# Mutating a minibinder against a metal-sulfur cluster assembly factor

Target, a metal-sulfur cluster assembly factor from Betaproteobacteria: MENEKAAALIERVRDALRGVVDPEAGINIVELGLVYRIELQAQAVEIDLTMTSPTCPMGEMIEDEARQAVAAVLPDGFAADLHIVWSPPWGPERMSEKARKHFGWDGD

Starting minibinder: SARERLNLVFFRRAIERLEENLGQGDPELLRAALEHGLEMAGYARDASSPEARRARRRLRRVRREVERALRAQ

The two are predicted to dock like this:
Amino acid sequence: MENEKAAALIERVRDALRGVVDPEAGINIVELGLVYRIELQAQAVEIDLTMTSPTCPMGEMIEDEARQAVAAVLPDGFAADLHIVWSPPWGPERMSEKARKHFGWDGD
Amino acid sequence: SARERLNLVFFRRAIERLEENLGQGDPELLRAALEHGLEMAGYARDASSPEARRARRRLRRVRREVERALRAQ
């Protein structure tokens, strides 16, 4: 019962993150495979994000947008704990199948 | 093409990550970053733009540094 509510919140958070787009690639961060973890705690959602590049201005912009998007869907009293992580390193295998087709990485 | 441009974007980003990991000195991260950079170079191998040529030169340079660092262990 509580697990069903937790799963629904996690999916709402994931859907909110689909609104955050890498402006150079034109693909959202969920499809790019940048969302490594979404975990519900007592009154917080912990999120591990990675980046495809260590460039400071773009990473900060994506992080800020992700934090705002998640905050907008959280219930009252929940915090968004968002962390930028670099391990394991991102690779193209983490992208969704749809995104990989866009780059021609599906064996065309 | 749009595909070629996007592959070049991710090739450049892979090189930046490799350069960042070189400064940190963790051999497992360096090996993973090098493998990633070589994979992205493969996807971009048909690109002939000045940006692609610069990226390949940059990769060759940083690869030598990474391989030297890994041998020093």

The site on the target lay mostly in loops, including acidic D22 and E24, the stretch from T52 to C56, and a segment rich in proline and tryptophan from W86 to G91. Helical residues R100 to F103 and the loop after them also formed part of it.

All structures and binding outcomes here were predicted by computer, and none was measured.

## R to N at position 13, R to M at position 17, L to Q at position 29

Predicted affinity for this variant went down relative to the starting design. Neither could be placed reliably on the target, so no contacts explained the cost of replacing two arginines in binder helix 1 and a leucine in helix 2.

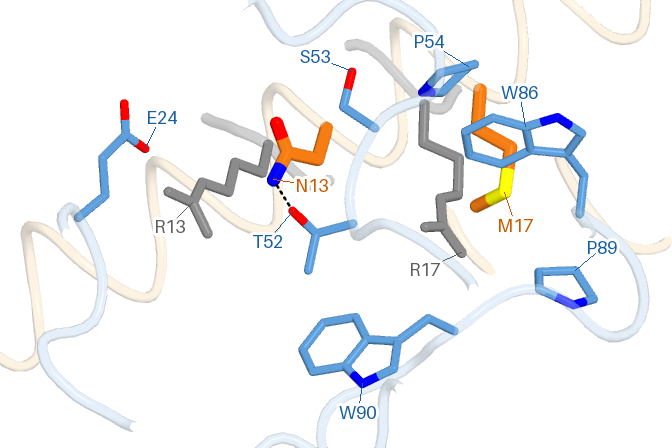
R to N at position 13 and R to M at position 17 near target E24, P54 and W86, with old side chains gray, new ones orange and target residues blue. The close-ups each come from a single predicted structure, whose polar contacts are dashed; a bond that most other predictions lack is treated as absent in the text.

## L to A at position 6, H to Y at position 36

Compared with the current lead, still the starting design, this binder showed a loss of predicted affinity. One side chain shrank in helix 1 and another grew in helix 2, but the binding mode remained uncertain.

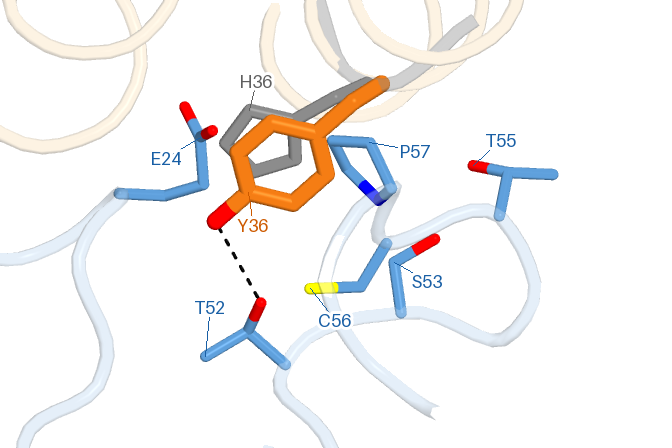
H to Y at position 36, with target E24, T52 and S53.

## L to A at position 6, F to M at position 10, E to D at position 16, A to M at position 44

Following these mutations, the modelled complex was less stable. Helix 1 gave up hydrophobic bulk, though without a dependable structure the cause could not be traced.

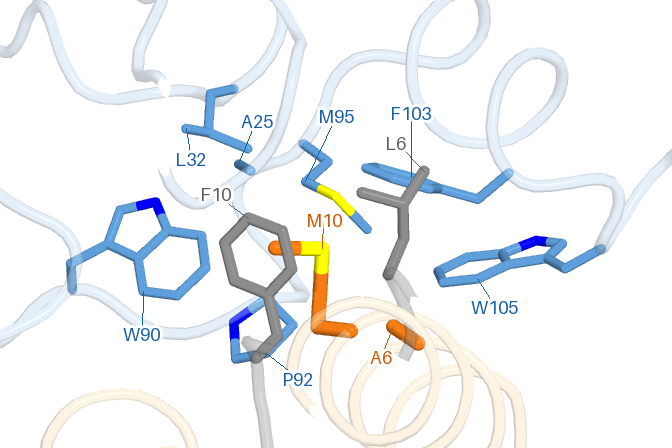
F to M at position 10 and L to A at position 6, with target A25, W90 and F103.

## R to P at position 12, E to S at position 16

With P12 and S16, the binder was expected to bind less avidly. Proline lacks the backbone NH that a helix uses for hydrogen bonding and may have disturbed helix 1, an inference from chemistry alone.

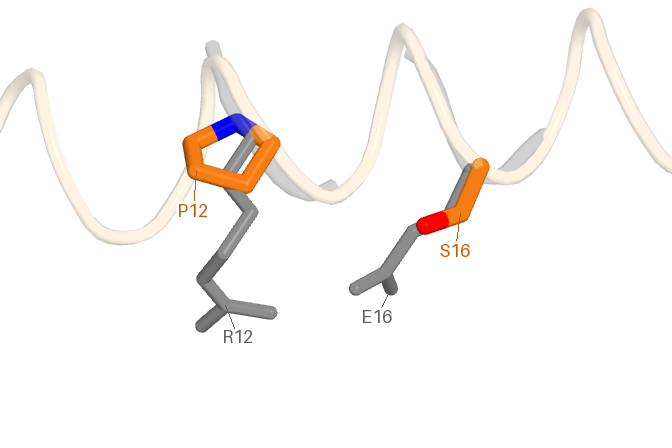
R to P at position 12 and E to S at position 16, with no target residue near enough to draw.

## F to Y at position 10

Predicted affinity for the Y10 variant fell. The mutation added only a hydroxyl to a ring in helix 1, and neither design docked clearly enough to show why that hurt.

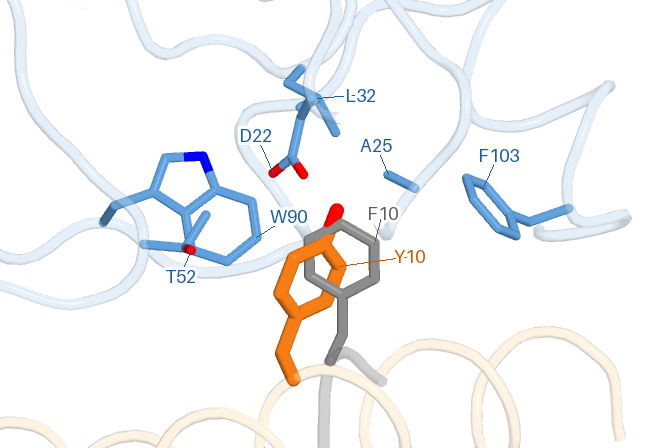
F to Y at position 10, with target D22, W90 and F103.

## R to L at position 3, R to L at position 17, M to F at position 40

Against the current lead, the binder carrying these mutations lost predicted affinity. Its more hydrophobic surface still found no defined position on the target, and the starting design was retained.

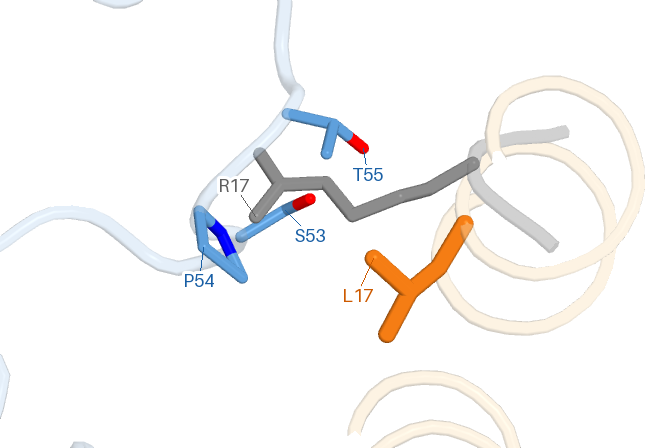
R to L at position 17, with target S53, P54 and T55.

## N to S at position 7, R to A at position 17, Y to R at position 43

Following these mutations, the computed complex was more stable, and the variant became the current lead. It also had a defined binding mode. In helix 1, S7 rested against target W105 and A17 against target P54. In helix 2, R43 lay along target P92, W105 and D108 and formed a salt bridge with target E93.

A small alanine may have let the helix approach the proline, while arginine offered both a long packing surface and a complementary charge. No mutation was tested alone, so the credit stayed with the set.

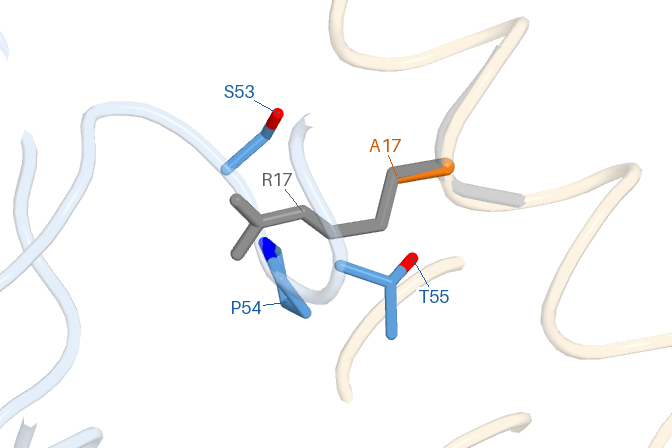
R to A at position 17, with target S53, P54 and T55.

## R to N at position 13, A to L at position 17, R to Y at position 43

With N13, L17 and Y43, the binder was predicted to bind far less avidly, and its placement became uncertain. In the current lead, R13 formed salt bridges with target D22 and E24, hydrogen bonded to T52 and touched M58. Short, neutral asparagine could not supply those salt bridges. Losing the charge of binder R43, or crowding target P54 with leucine, may also have contributed.

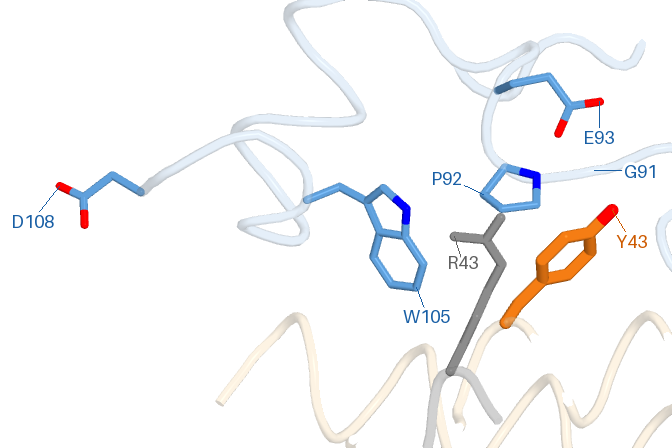
R to Y at position 43, with target P92, E93, W105 and D108.

## L to R at position 6, V to L at position 9

Predicted affinity for this variant dropped sharply, and no reliable complex emerged. Binder L6 had sat among target A25, I27, M95, F103 and W105, a nonpolar patch probably ill suited to a charged arginine. Binder V9 had leaned on target E24, and the effect of enlarging it could not be separated.

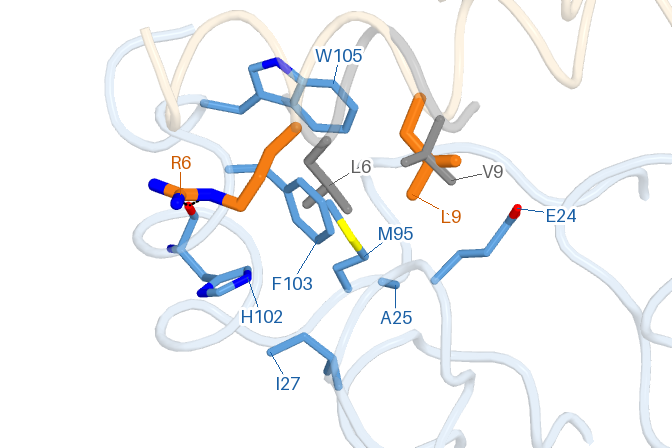
L to R at position 6 and V to L at position 9, with target E24, A25 and F103.

## R to L at position 5, S to N at position 7, F to H at position 10, N to S at position 21

Compared with the current lead, this binder showed a large loss of predicted affinity and had no clear binding mode. Binder F10 had nestled among target L32, T52, W90, P92 and W105, where the smaller, more polar histidine plausibly fitted poorly. Leucine also could not reproduce the hydrogen bonds from binder R5 to the backbone of target E24 and A25. Binder S7 had touched target W105, while binder N21 had only grazed target P54.

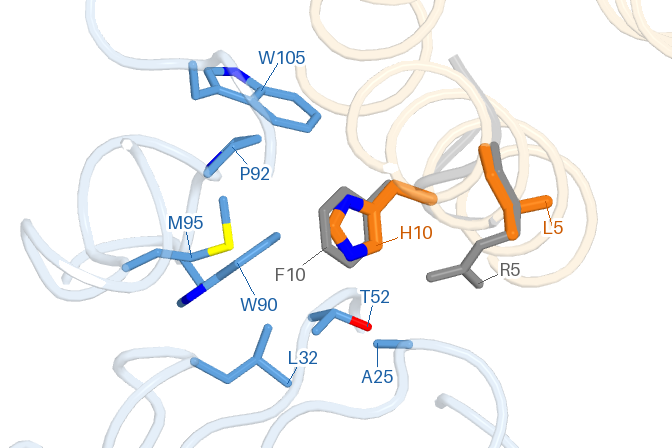
F to H at position 10 and R to L at position 5, with target A25, L32 and W90.

## R to M at position 5, F to Y at position 10

Following this pair of mutations, the modelled complex was far less stable and its geometry uncertain. Methionine removed the hydrogen-bonding group of binder R5, and tyrosine brought a hydroxyl into the largely nonpolar surroundings of binder F10. Either could have been responsible.

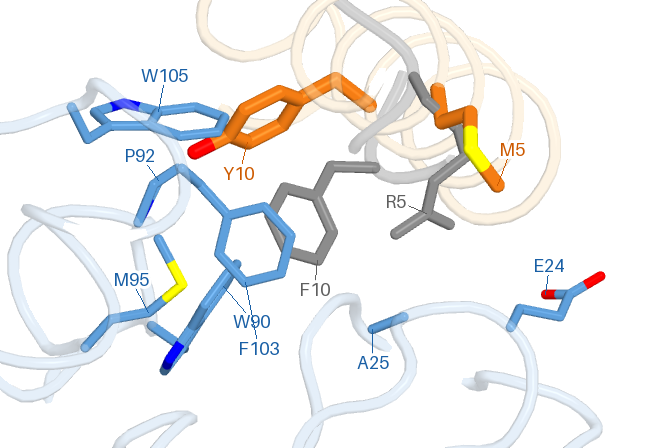
F to Y at position 10 and R to M at position 5, with target E24, W90 and W105.

## R to Y at position 3, R to A at position 13, E to K at position 20, M to I at position 40

With these mutations, the binder was expected to bind much less avidly and could no longer be placed reliably. The salt bridges from binder R3 to target D108 and from binder R13 to target D22 and E24 became impossible, a likely source of the loss. The other two positions had fewer contacts at stake: M40 had met target P92, and E20 had just brushed target T55.

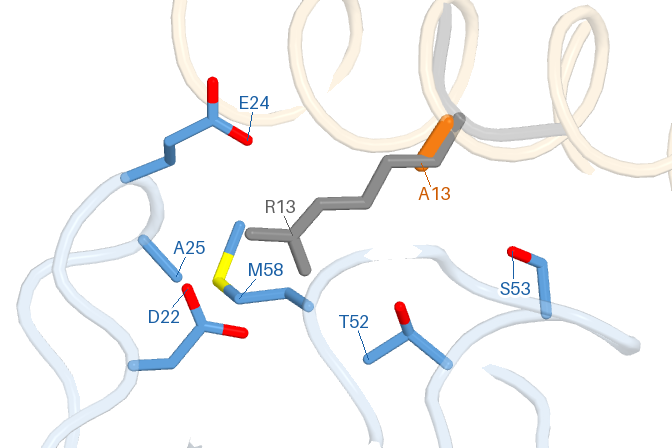
R to A at position 13, with target D22, E24 and T52.

## A to M at position 32

Predicted affinity for the M32 variant went up, and the mutation was carried forward. The alanine in helix 2 had made no consistent contact, whereas methionine reached target W86. Its long, flexible side chain suits aromatic surfaces, so added nonpolar packing probably explained the gain.

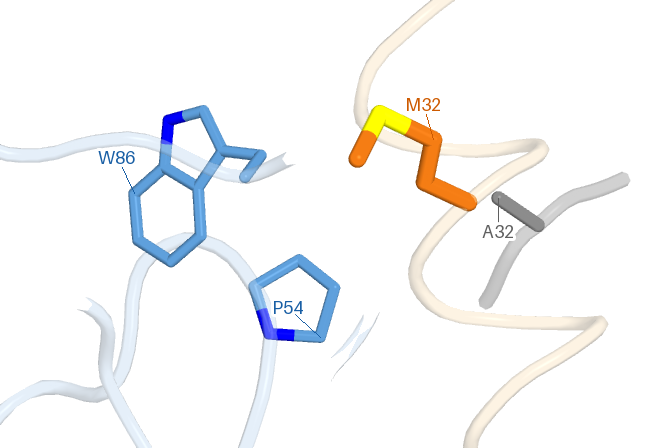
A to M at position 32, with target P54 and W86.

## E to F at position 20, N to Y at position 21

Relative to the current lead, the binder carrying F20 and Y21 showed a large gain in predicted affinity, and both were kept. Binder E20 had lacked a steady partner, but F20 packed against target P54 and W86. Binder N21 had hydrogen bonded to target T55; Y21 instead bonded to the backbone of target W86 and lay against W86 and P89.

Aromatic rings pair well with proline and tryptophan, which may explain the pair's benefit. The binder also shifted. Its R3 gained contact with target F103, and its F10 with target A25 and F103. Binder A2 left target F103, and R3 gave up target W105 and the salt bridge to D108.

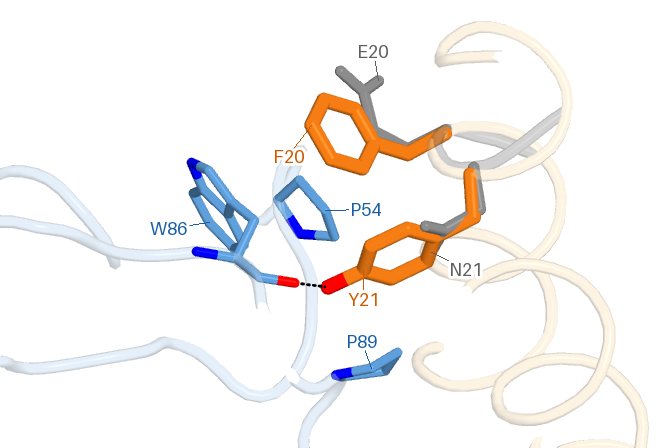
N to Y at position 21 and E to F at position 20, with target P54, W86 and P89.

## F to M at position 10, E to M at position 16, Y to F at position 21, L to V at position 29

Following these mutations, the computed complex was less stable. Binder M10 gained target W105 but lost target A25 and L32. Binder M16 traded a hydrogen bond to target S53 for packing against T55, and binder F21 lacked the hydroxyl to bond with target W86. Binder V29 kept contact with target P89.

Elsewhere, binder F20 lost target W86, and binder R13 stopped packing against target T52 and S53. Lost hydrogen bonds and looser packing plausibly combined, and the variant was dropped.

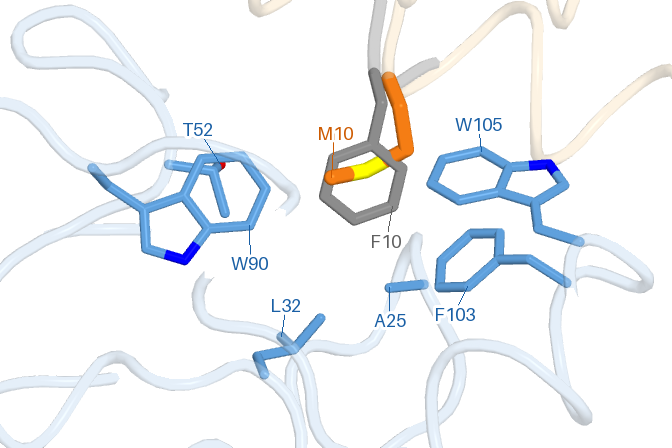
F to M at position 10, with target A25, L32, W90 and W105.

## S to N at position 7, F to Y at position 10, L to D at position 29, H to Y at position 36

With these mutations, the binder was predicted to bind more avidly and became the current lead. Each new side chain found a new hydrogen bond partner. N7 kept serine's bond to target W105 and added one to the backbone of F103. Y10 bonded to target D22 and retained most of the ring's packing. D29 bonded to target S87 while staying against P89. Y36 bonded to the backbone of target T52, where histidine had used that of W90, and lay along W90, G91 and P92.

These gains apparently outweighed losses that included a salt bridge from binder R12 to target E24. N7, Y10 and Y36 had all appeared in losing variants, Y10 even alone, so their value may have depended on the surrounding interface.

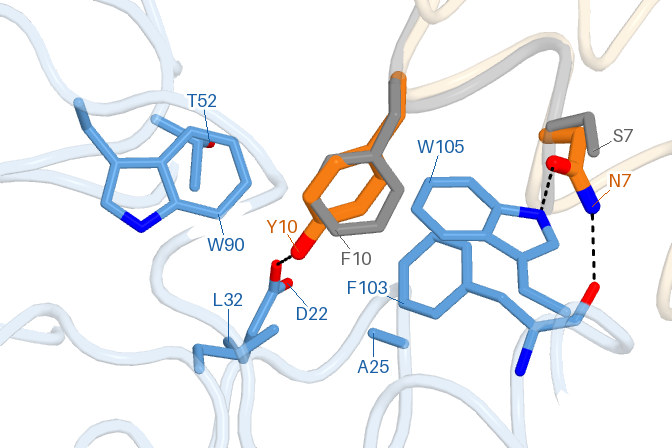
F to Y at position 10 and S to N at position 7, with target D22, F103 and W105.

## N to I at position 7

Predicted affinity for the I7 variant fell steeply. Isoleucine still touched target W105, but asparagine's hydrogen bonds to that residue and the F103 backbone were gone. Binder R3 also lost its bonds to the backbone of target K101 and H102, and binder E39 came near the like-charged target E93. This suggested that a polar side chain at position 7 helped anchor the start of helix 1.

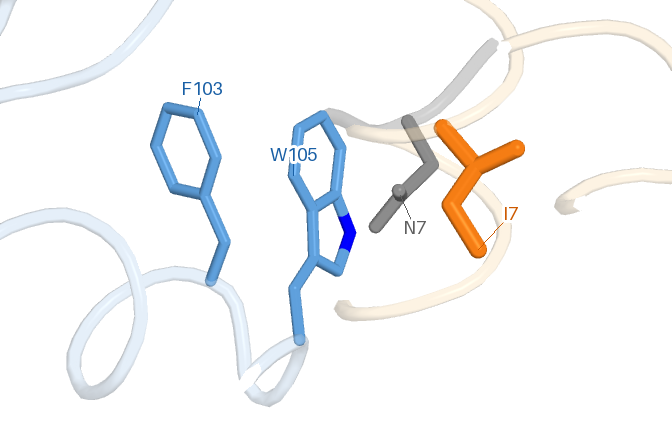
N to I at position 7, with target F103 and W105.

## L to H at position 6

Compared with the current lead, the binder carrying H6 showed a large loss of predicted affinity and no dependable placement. Binder L6 had packed against target A25 and F103, and a polar ring probably matched that surface poorly. Here the loss could be assigned to position 6 alone.

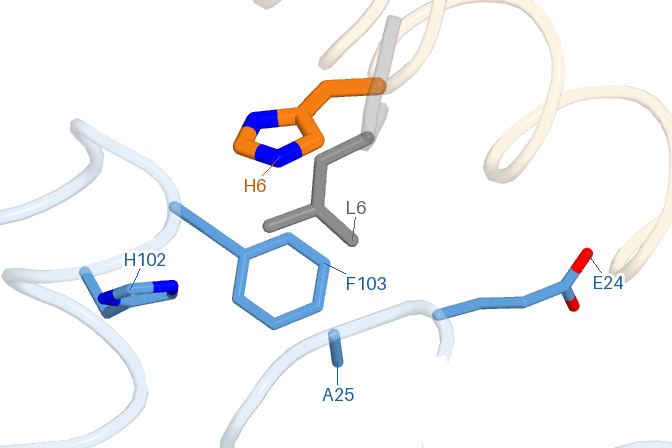
L to H at position 6, with target A25, H102 and F103.

## The resulting design and what the predictions favored

The best design came from the variant that combined N7, Y10, D29 and Y36 with the previously retained A17, F20, Y21, M32 and R43. Position 7 had thus returned to its original residue. Predicted binding was far better than at the start.

Final sequence: SARERLNLVYFRRAIEALEFYLGQGDPEDLRMALEYGLEMAGRARDASSPEARRARRRLRRVRREVERALRAQ

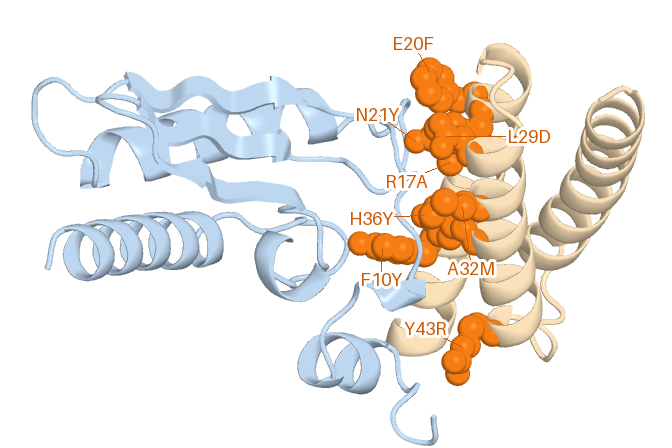
The final complex, with the target pale blue, the binder pale orange and side chains that differ from the start as orange spheres.

Near the start of binder helix 1, the predictions favored nonpolar L6 against target A25 and F103, and hydrogen-bonding N7 at target F103 and W105. Single mutations supported both, and nearby R3 bonded to the target backbone. Mid-helix, they favored a large aromatic ring at position 10, with tyrosine able to reach target D22, then positive R13 at target D22 and E24, polar E16 at target S53 and T55, and small A17. These preferences rested mostly on combined mutations.

Around target P54 and W86 to P92, the predictions favored the binder's aromatic pair F20 and Y21, a long nonpolar M32, and the hydrogen bonds of D29 and Y36. Binder M40 and R43 packed against target W105, with R43 also pairing with target D108. Like charges remained close at binder E39 and target D108, and at binder R43 and target R100.

The predictions argued against charged or polar residues at binder position 6, isoleucine at 7, proline within helix 1, and removal of R13 or possibly R5. Overall, they favored side chains that packed against the target's prolines and aromatic rings while preserving hydrogen bonds to its loops.